Interviewer: The target is a DUF4362 domain-containing protein from Bacillus weihaiensis: MNENELSRGVSSDFIPSVEDIVDSHGDIRNLETFFTYLEKVSEKVPETIRVVKYTTEGAPIIHDLAYDGENHIISTIDSTRDEFGQGDISRAICKSIEKEEMVDRTDYSLSGCDVVEHDRLILVEWE

The starting binder is a nanobody, numbered sequentially along its chain: DVQLVESGGGLVQPGGSLRLSCAASESSSRLPMMAWYRQGPGEQRELVAVIRSSGSTNYADSVKGRFTISRDNAKNMVYLLMSNLRPEDTAVYYCNRDVAAPWGQGTQVTVSS

Structure prediction before any mutation:
Amino acid sequence: MNENELSRGVSSDFIPSVEDIVDSHGDIRNLETFFTYLEKVSEKVPETIRVVKYTTEGAPIIHDLAYDGENHIISTIDSTRDEFGQGDISRAICKSIEKEEMVDRTDYSLSGCDVVEHDRLILVEWE
Amino acid sequence: DVQLVESGGGLVQPGGSLRLSCAASESSSRLPMMAWYRQGPGEQRELVAVIRSSGSTNYADSVKGRFTISRDNAKNMVYLLMSNLRPEDTAVYYCNRDVAAPWGQGTQVTVSS
Repeated sequence: MNENELSRGVSSDFIPSVEDIVDSHGDIRNLETFFTYLEKVSEKVPETIRVVKYTTEGAPIIHDLAYDGENHIISTIDSTRDEFGQGDISRAICKSIEKEEMVDRTDYSLSGCDVVEHDRLILVEWE
Repeated sequence: DVQLVESGGGLVQPGGSLRLSCAASESSSRLPMMAWYRQGPGEQRELVAVIRSSGSTNYADSVKGRFTISRDNAKNMVYLLMSNLRPEDTAVYYCNRDVAAPWGQGTQVTVSS
């Protein structure tokens, strides 16, 4: 497959894998996989997850988080289907995942990224 | 339904300063992690600065040392102080809590040589 096939009016809908974490506006499939990932990071065990979010227009934003087993998380954000965003694939090296507990929700975000665009929410867990 | 209202934009000469404001129309007890984005003419929207509820910050390389993001949790406000403005800072500026959340109308900043 080459780049011209996409430009000639054939595009594939993105379909998340069964193991992907999917955030459908707060309804999160495989949330337990995310918590297992956090344990792997705390135990310094390499692991990769994929988090798929949807914009209000229904476009998937695909976020891969690859922990190297040491001090870094390689973050890849694919927003090529998002009409309002960057429309590209962006990669950063990040230091950590931060948890912020609030009254009605818990936020999980990347921190210490060398590309600031990746210093943002991974997902929100509502009470 | 949460709406964010950006304000404070305008026309400024190179080297000038502006302070942008972001207000949440619907409030919870505290604003979460917030960010400023910008979109210049014919360009993609890019993240400019982030601020966490704790107050910690990060910036795009293109604005480091010139822009300062801040927040006032008591007022549910987020600000962007822009100094030493350049023509390439010309853009519509937006605040948002996440790229998957709805966008406001933004506020236009024009730096004219």

All structures and mutation effects here are computed predictions, not measurements.

What does S53Y, in the binder's CDR2, do?

Designer: Predicted affinity increases. Ser53 hydrogen-bonds to the target's Glu100, whereas the tyrosine lies against the target's Met102. An aromatic ring suits methionine's flexible, nonpolar side chain, which may explain the gain. The binder's CDR1 also picks up contacts with target Arg105, Asp119 and Leu121, while its framework Arg45 loses a hydrogen bond. This design becomes the current lead.

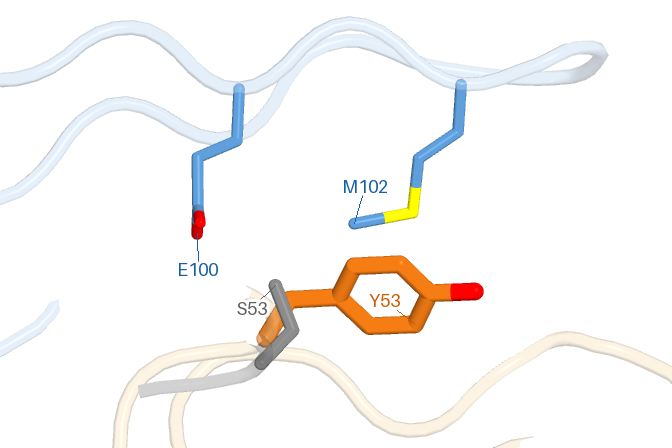
S53Y beside target Glu100 and Met102, with the old side chain in gray, the new one in orange and target residues in blue. Throughout, dashed lines are the polar contacts of just the one model drawn; the discussion ignores those that don't recur across predictions.

Interviewer: How about M33F, in CDR1?

Designer: Predicted affinity is about the same, so the lead stays. Met33 rests against target Asp119, Arg120 and Leu121. Phenylalanine keeps Arg120 and Leu121, trades Asp119 for Ser109, and bonds through its backbone to target Asp107. Losses elsewhere, including binder Arg30's backbone bond to target Arg105, may offset the gains.

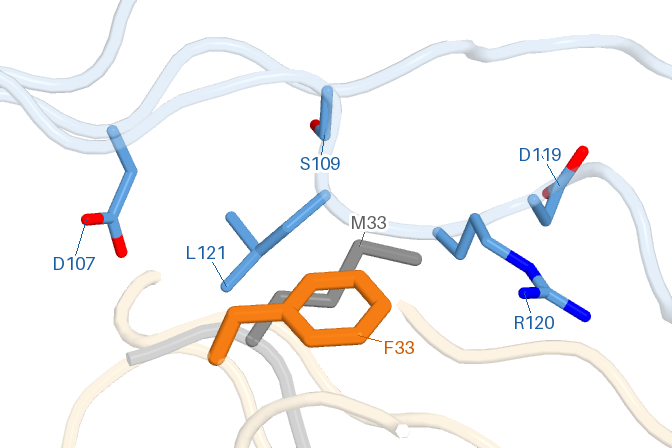
M33F with target Asp107, Ser109, Asp119, Arg120 and Leu121.

Interviewer: What happens with R52G+S54G, in CDR2?

Designer: The pair is predicted to destabilize the complex greatly, and is dropped. In the current lead, Arg52 contacts target Glu98 and Ser111 and hydrogen-bonds to Ser109 and the Leu110 backbone, while binder Ser54's backbone bonds to target Glu100. With the glycines, the nanobody cannot be placed reliably. Losing the arginine side chain and loosening the loop could both contribute.

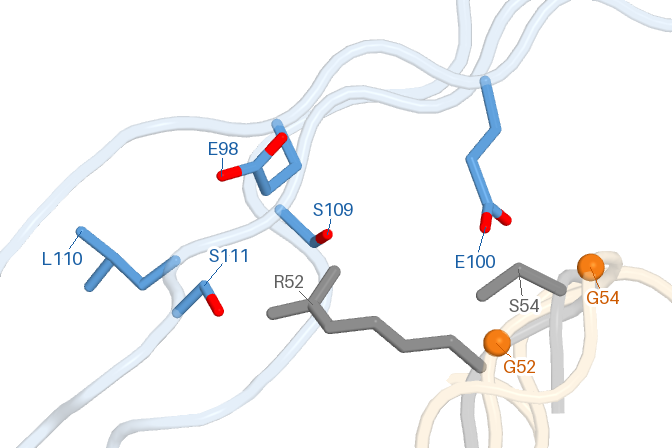
R52G+S54G with target Glu98, Glu100, Ser109, Leu110 and Ser111.

Interviewer: And A100V, in CDR3?

Designer: Expected affinity hardly moves, and alanine stays. Ala100 touches the target's Lys53, and the larger valine also reaches its Tyr54, Thr55 and Ile61. Binder Asp98 loses contact with that lysine, however, and the wider coverage brings no net benefit.

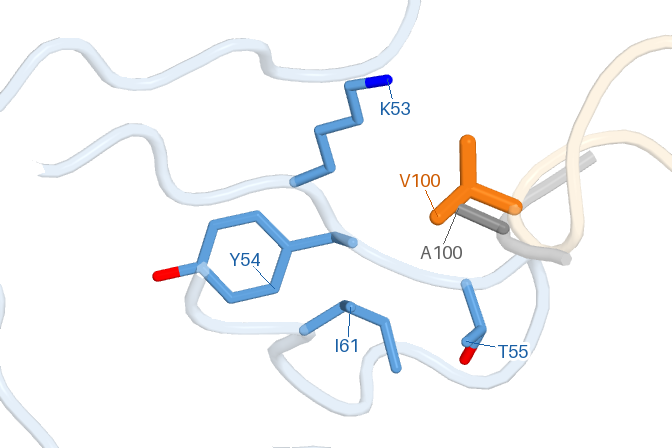
A100V with target Lys53, Tyr54, Thr55 and Ile61.

Interviewer: What about R52L+A100D?

Designer: This is expected to reduce affinity, so neither is kept. Leu52 still meets target Glu98, but its side chain cannot make arginine's hydrogen bonds to Ser109 and Leu110. Asp100 finds no consistent partner, even though the alanine it replaces touches target Lys53. Either mutation could be responsible.

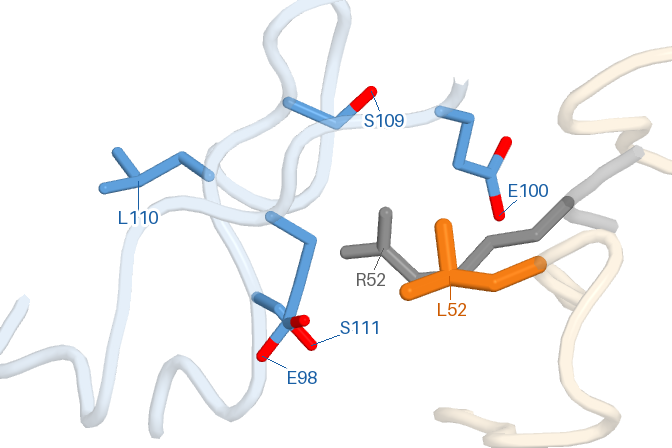
R52L with target Glu98, Glu100, Ser109, Leu110 and Ser111.

Interviewer: How does M33L fare?

Designer: Predicted affinity decreases, and methionine stays. Leucine retains target Arg120 and Leu121 but misses Asp119, and binder Pro32 loses its contact with Leu121. Phenylalanine gives up those same contacts without penalty, so shape may matter: the shorter, branched leucine gains nothing in exchange.

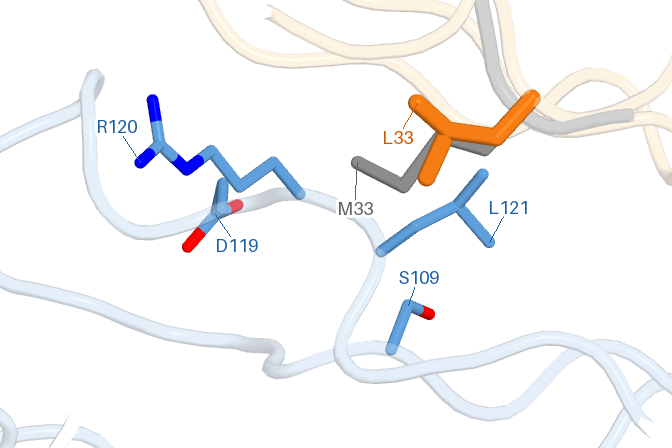
M33L with target Ser109, Asp119, Arg120 and Leu121.

Interviewer: What does A100N do?

Designer: It leaves predicted affinity essentially unchanged and is not adopted. Asparagine only grazes target Asp23, His25 and the stretch from Lys53 to Thr56, and some contacts elsewhere fall away. Since alanine, valine and asparagine fare alike, binder position 100 seems to contribute little.

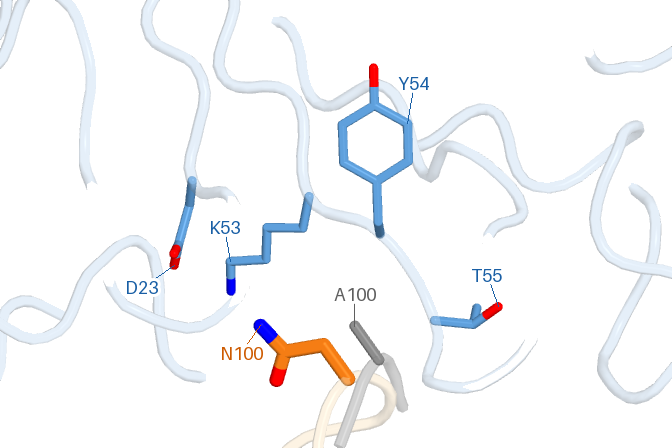
A100N with target Asp23, Lys53, Tyr54 and Thr55.

Interviewer: And M33L+R52L together?

Designer: Predicted affinity decreases sharply, so the lead stands. No dependable bound arrangement emerges, leaving no new contacts to inspect. The fall exceeds that of M33L alone, so replacing Arg52 adds damage in this background, plausibly by removing its hydrogen bonds to the target strand carrying Ser109 and Leu110.

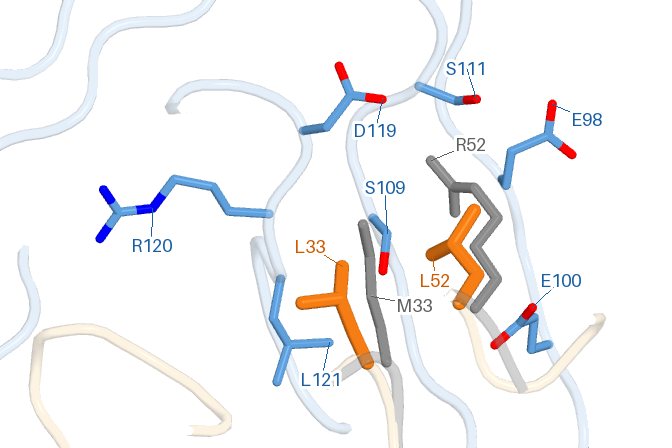
M33L+R52L with target Glu98, Glu100, Ser109, Ser111, Asp119, Arg120 and Leu121.

Interviewer: What comes of R30S+S54G, spanning CDR1 and CDR2?

Designer: The pair is predicted to stabilize the complex. Arg30 bonds to target Arg105 only through its backbone. Serine keeps that bond, adds a side-chain hydrogen bond and removes a positive charge near the target arginine. Binder Leu31's backbone now bonds to Arg105 too, and binder Ser29 meets target Trp126. Gly54 preserves the backbone bond to target Glu100. The visible gains cluster in CDR1, but neither mutation is isolated, and both join S53Y in the current lead.

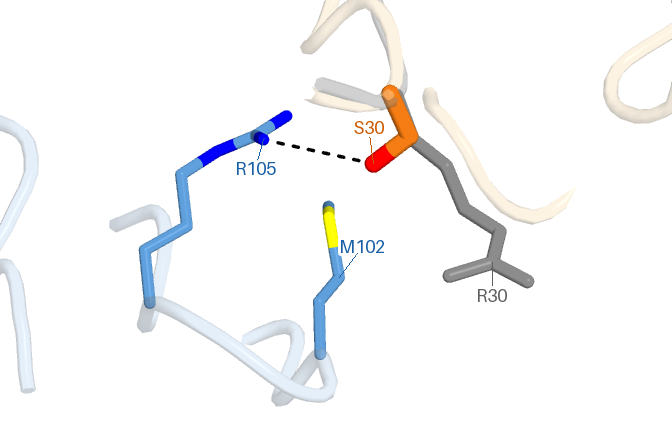
R30S with target Met102 and Arg105.

Interviewer: How about V99E, in CDR3?

Designer: It is expected to enhance affinity. Valine simply leans on the target's Arg120, while glutamate forms a salt bridge with it, a likely source of the gain. The binder's CDR2 also engages further: Arg52 pairs with target Asp119, Ser56 hydrogen-bonds to target Glu98, and Asn58 bonds to the backbone of target Cys113. Binder Ser29 and Ser30 lose their contacts with Trp126 and Arg105, yet this becomes the current lead.

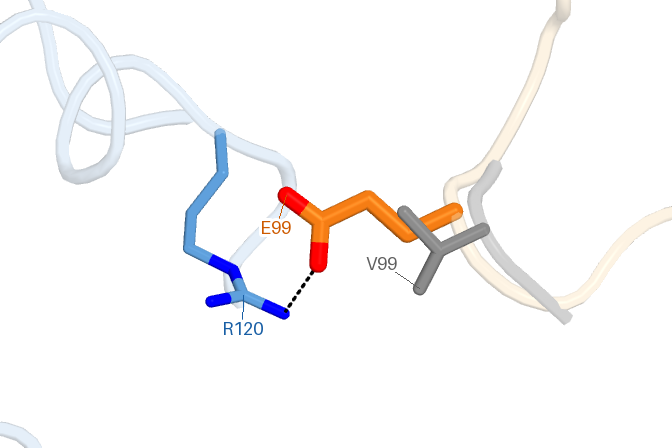
V99E with target Arg120, the old binder overlaid on the new pose.

Interviewer: What does V50T, in CDR2, do?

Designer: Predicted affinity decreases, so valine stays. Val50 just brushes target Asp119, and the similarly sized but polar threonine brushes both Asp119 and Val116. Binder Ser56 loses its hydrogen bond to target Glu98, which may contribute, but the faint contacts at position 50 explain little.

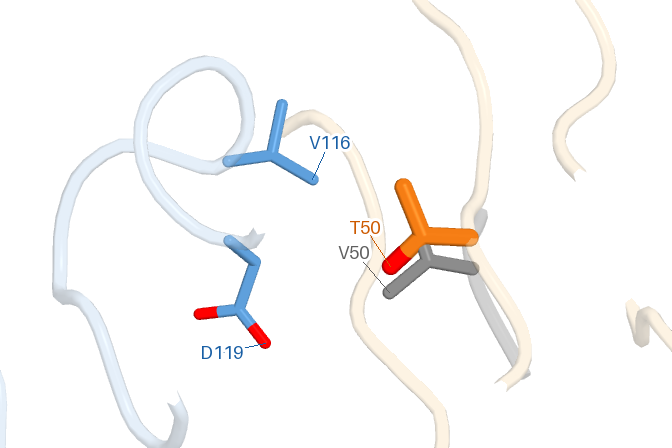
V50T with target Val116 and Asp119.

Interviewer: And S29T, in CDR1?

Designer: No real change in affinity is predicted, and the lead is retained. Ser29 now only skims target Asp104, and threonine makes no lasting contact, suggesting a peripheral position. Binder Arg97 comes near the like-charged target Arg105 without evident cost.

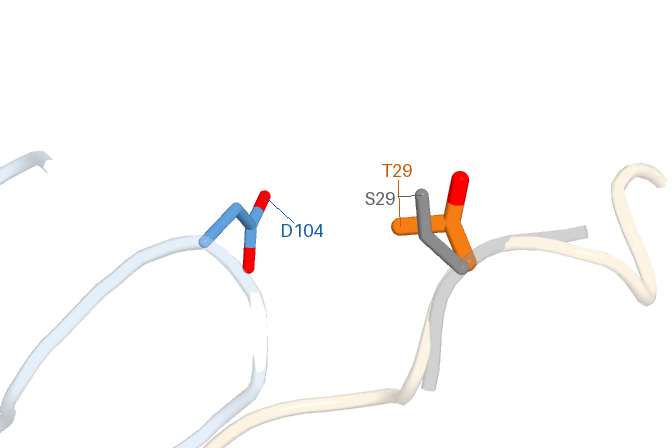
S29T with target Asp104.

Interviewer: What happens with R52K?

Designer: The complex is predicted to be about as stable as before, so arginine stays. Lysine keeps the salt bridge to target Asp119 and the bond to the Leu110 backbone. It hydrogen-bonds to Ser111 instead of Ser109 and gives up Glu98. Another long, positive hydrogen-bond donor apparently does much the same job.

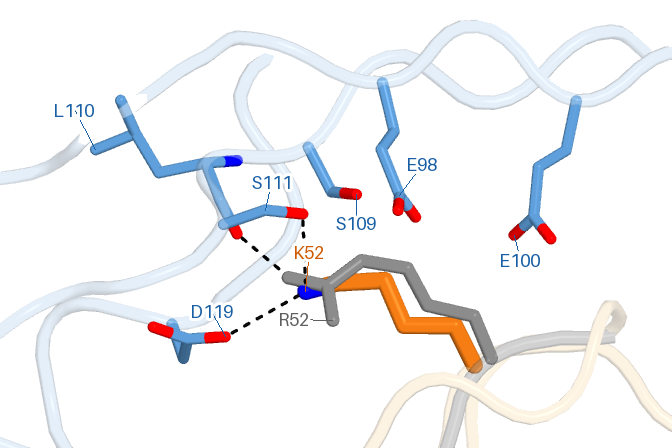
R52K with target Glu98, Glu100, Ser109, Leu110, Ser111 and Asp119.

Interviewer: How does N58F+Y59H, further along CDR2, fare?

Designer: It is expected to reduce affinity substantially and is set aside. Asn58 hydrogen-bonds to target Asp119 and the Cys113 backbone while touching Val116. Phenylalanine keeps only the Val116 contact, and His59 loses tyrosine's light touch on that valine. The nanobody shifts, and its Arg52 salt bridge and Ser56 hydrogen bond disappear, although CDR1 makes backbone bonds to target Arg105. Losing asparagine's polar amide is a plausible cause, but Y59H may share the blame.

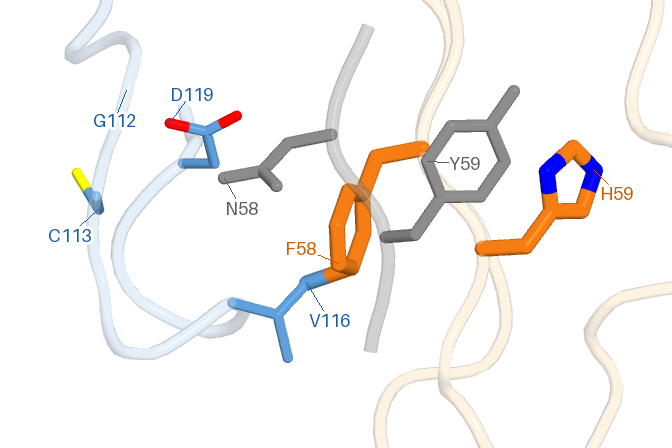
N58F+Y59H with target Gly112, Cys113, Val116 and Asp119.

Interviewer: What about R52H?

Designer: Predicted affinity holds roughly level, and the lead is unchanged. Histidine hydrogen-bonds to target Ser109 and Asp119 and touches Ser111, though arginine's salt bridge and Leu110 bond are gone. Binder Met33 and Val50 gain contact with Asp119, while Gly54 loses its bond to target Glu100. This suggests that hydrogen bonding at position 52 matters more than a full positive charge.

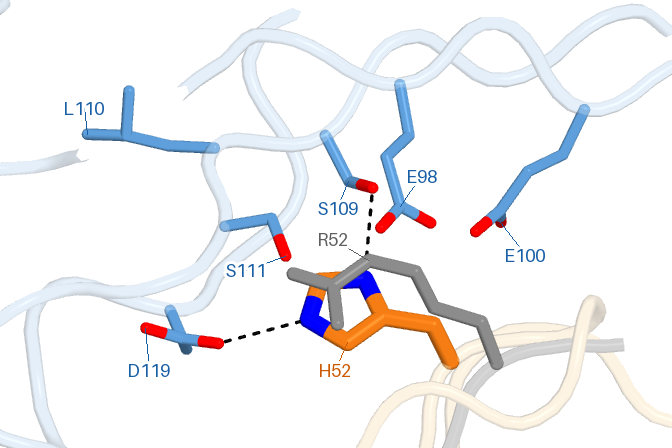
R52H with target Glu98, Glu100, Ser109, Leu110, Ser111 and Asp119.

Interviewer: And Y53K?

Designer: This mutation is predicted to destabilize the complex, so tyrosine stays. Both residues bond through their backbone to target Glu100 and lie against Met102, so the contacts alone don't explain it. Perhaps a broad ring covers the methionine better than a flexible, charged chain.

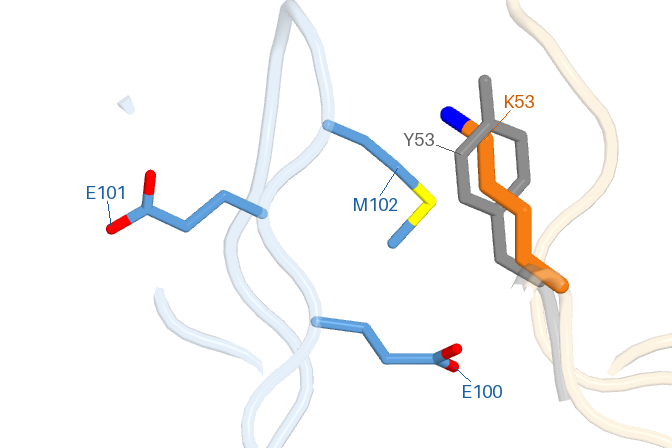
Y53K with target Glu100, Glu101 and Met102.

Interviewer: What does V50L+Y59F do?

Designer: Expected affinity decreases, and neither is carried forward. Leu50 sits more firmly against target Asp119 than valine does, Phe59 grazes target Val116 just as tyrosine does, and binder Met33 loses target Leu121. A larger nonpolar group may be unwelcome beside the aspartate, but that cannot be separated from losing tyrosine's hydroxyl.

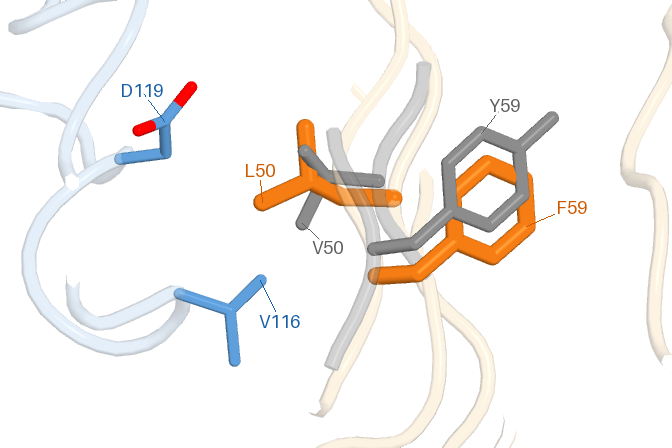
V50L+Y59F with target Val116 and Asp119.

Interviewer: How about M33E?

Designer: Predicted affinity decreases steeply, so methionine is kept. Glutamate retains the contacts with target Arg120 and Leu121, adding a salt bridge to the former and a hydrogen bond to the latter's backbone. But binder Glu99 loses its own bridge to Arg120, and binder Ser56 loses its bond to target Glu98. Glu33 and Glu99 may compete for the same arginine, and placing a negative charge near target Asp119 may also be costly.

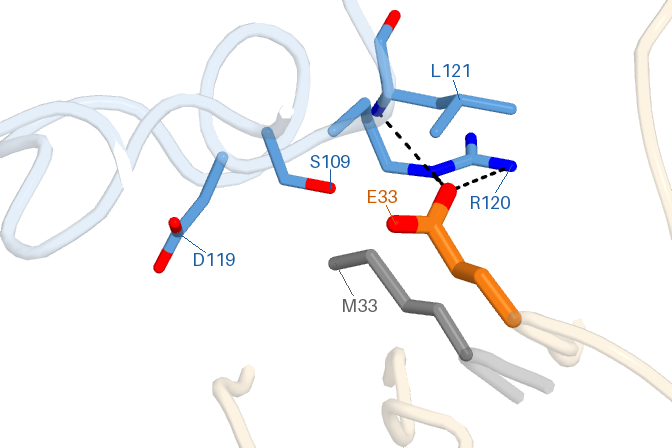
M33E with target Ser109, Asp119, Arg120 and Leu121.

Interviewer: Which design is best overall?

Designer: The one carrying R30S+S53Y+S54G+V99E, whose predicted affinity is far above that of the starting nanobody. Its sequence is: DVQLVESGGGLVQPGGSLRLSCAASESSSSLPMMAWYRQGPGEQRELVAVIRYGGSTNYADSVKGRFTISRDNAKNMVYLLMSNLRPEDTAVYYCNRDEAAPWGQGTQVTVSS

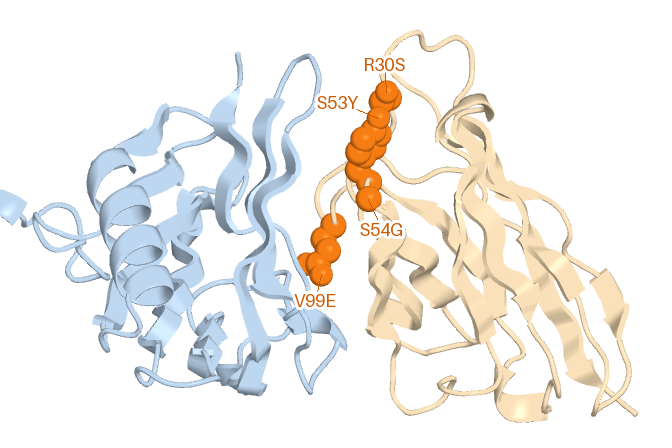
The whole final complex, with the target in pale blue, the binder in pale orange and the side chains that differ from the start as orange spheres.

Interviewer: What does this target want from a binder?

Designer: The predictions favor an interface centered on CDR2. Binder position 52 calls for a hydrogen-bonding side chain facing target Ser109, Ser111 and Asp119, with arginine, lysine and histidine doing about equally well. Tyrosine at 53, against target Met102, is preferred over serine or lysine. The binder's backbone at 53 and 54 holds target Glu100, its Ser56 bonds to Glu98, and its Asn58 supplies a compact polar group for Cys113 and Asp119.

Outside CDR2, they favor glutamate at binder position 99 to pair with target Arg120, and methionine or phenylalanine at 33 to lie along Arg120 and Leu121. Binder Pro32 rests on target Met102 and Arg105. Serine at 30 and glycine at 54 are favored as a pair, while binder positions 29 and 100 appear to offer little.

They argue against leucine or glutamate at binder position 33, threonine at 50, and side chains at 52 that cannot hydrogen-bond. V50L+Y59F and N58F+Y59H are disfavored as pairs. Added contacts alone do not raise predicted affinity here: even a new salt bridge can be a poor trade when it displaces an existing one.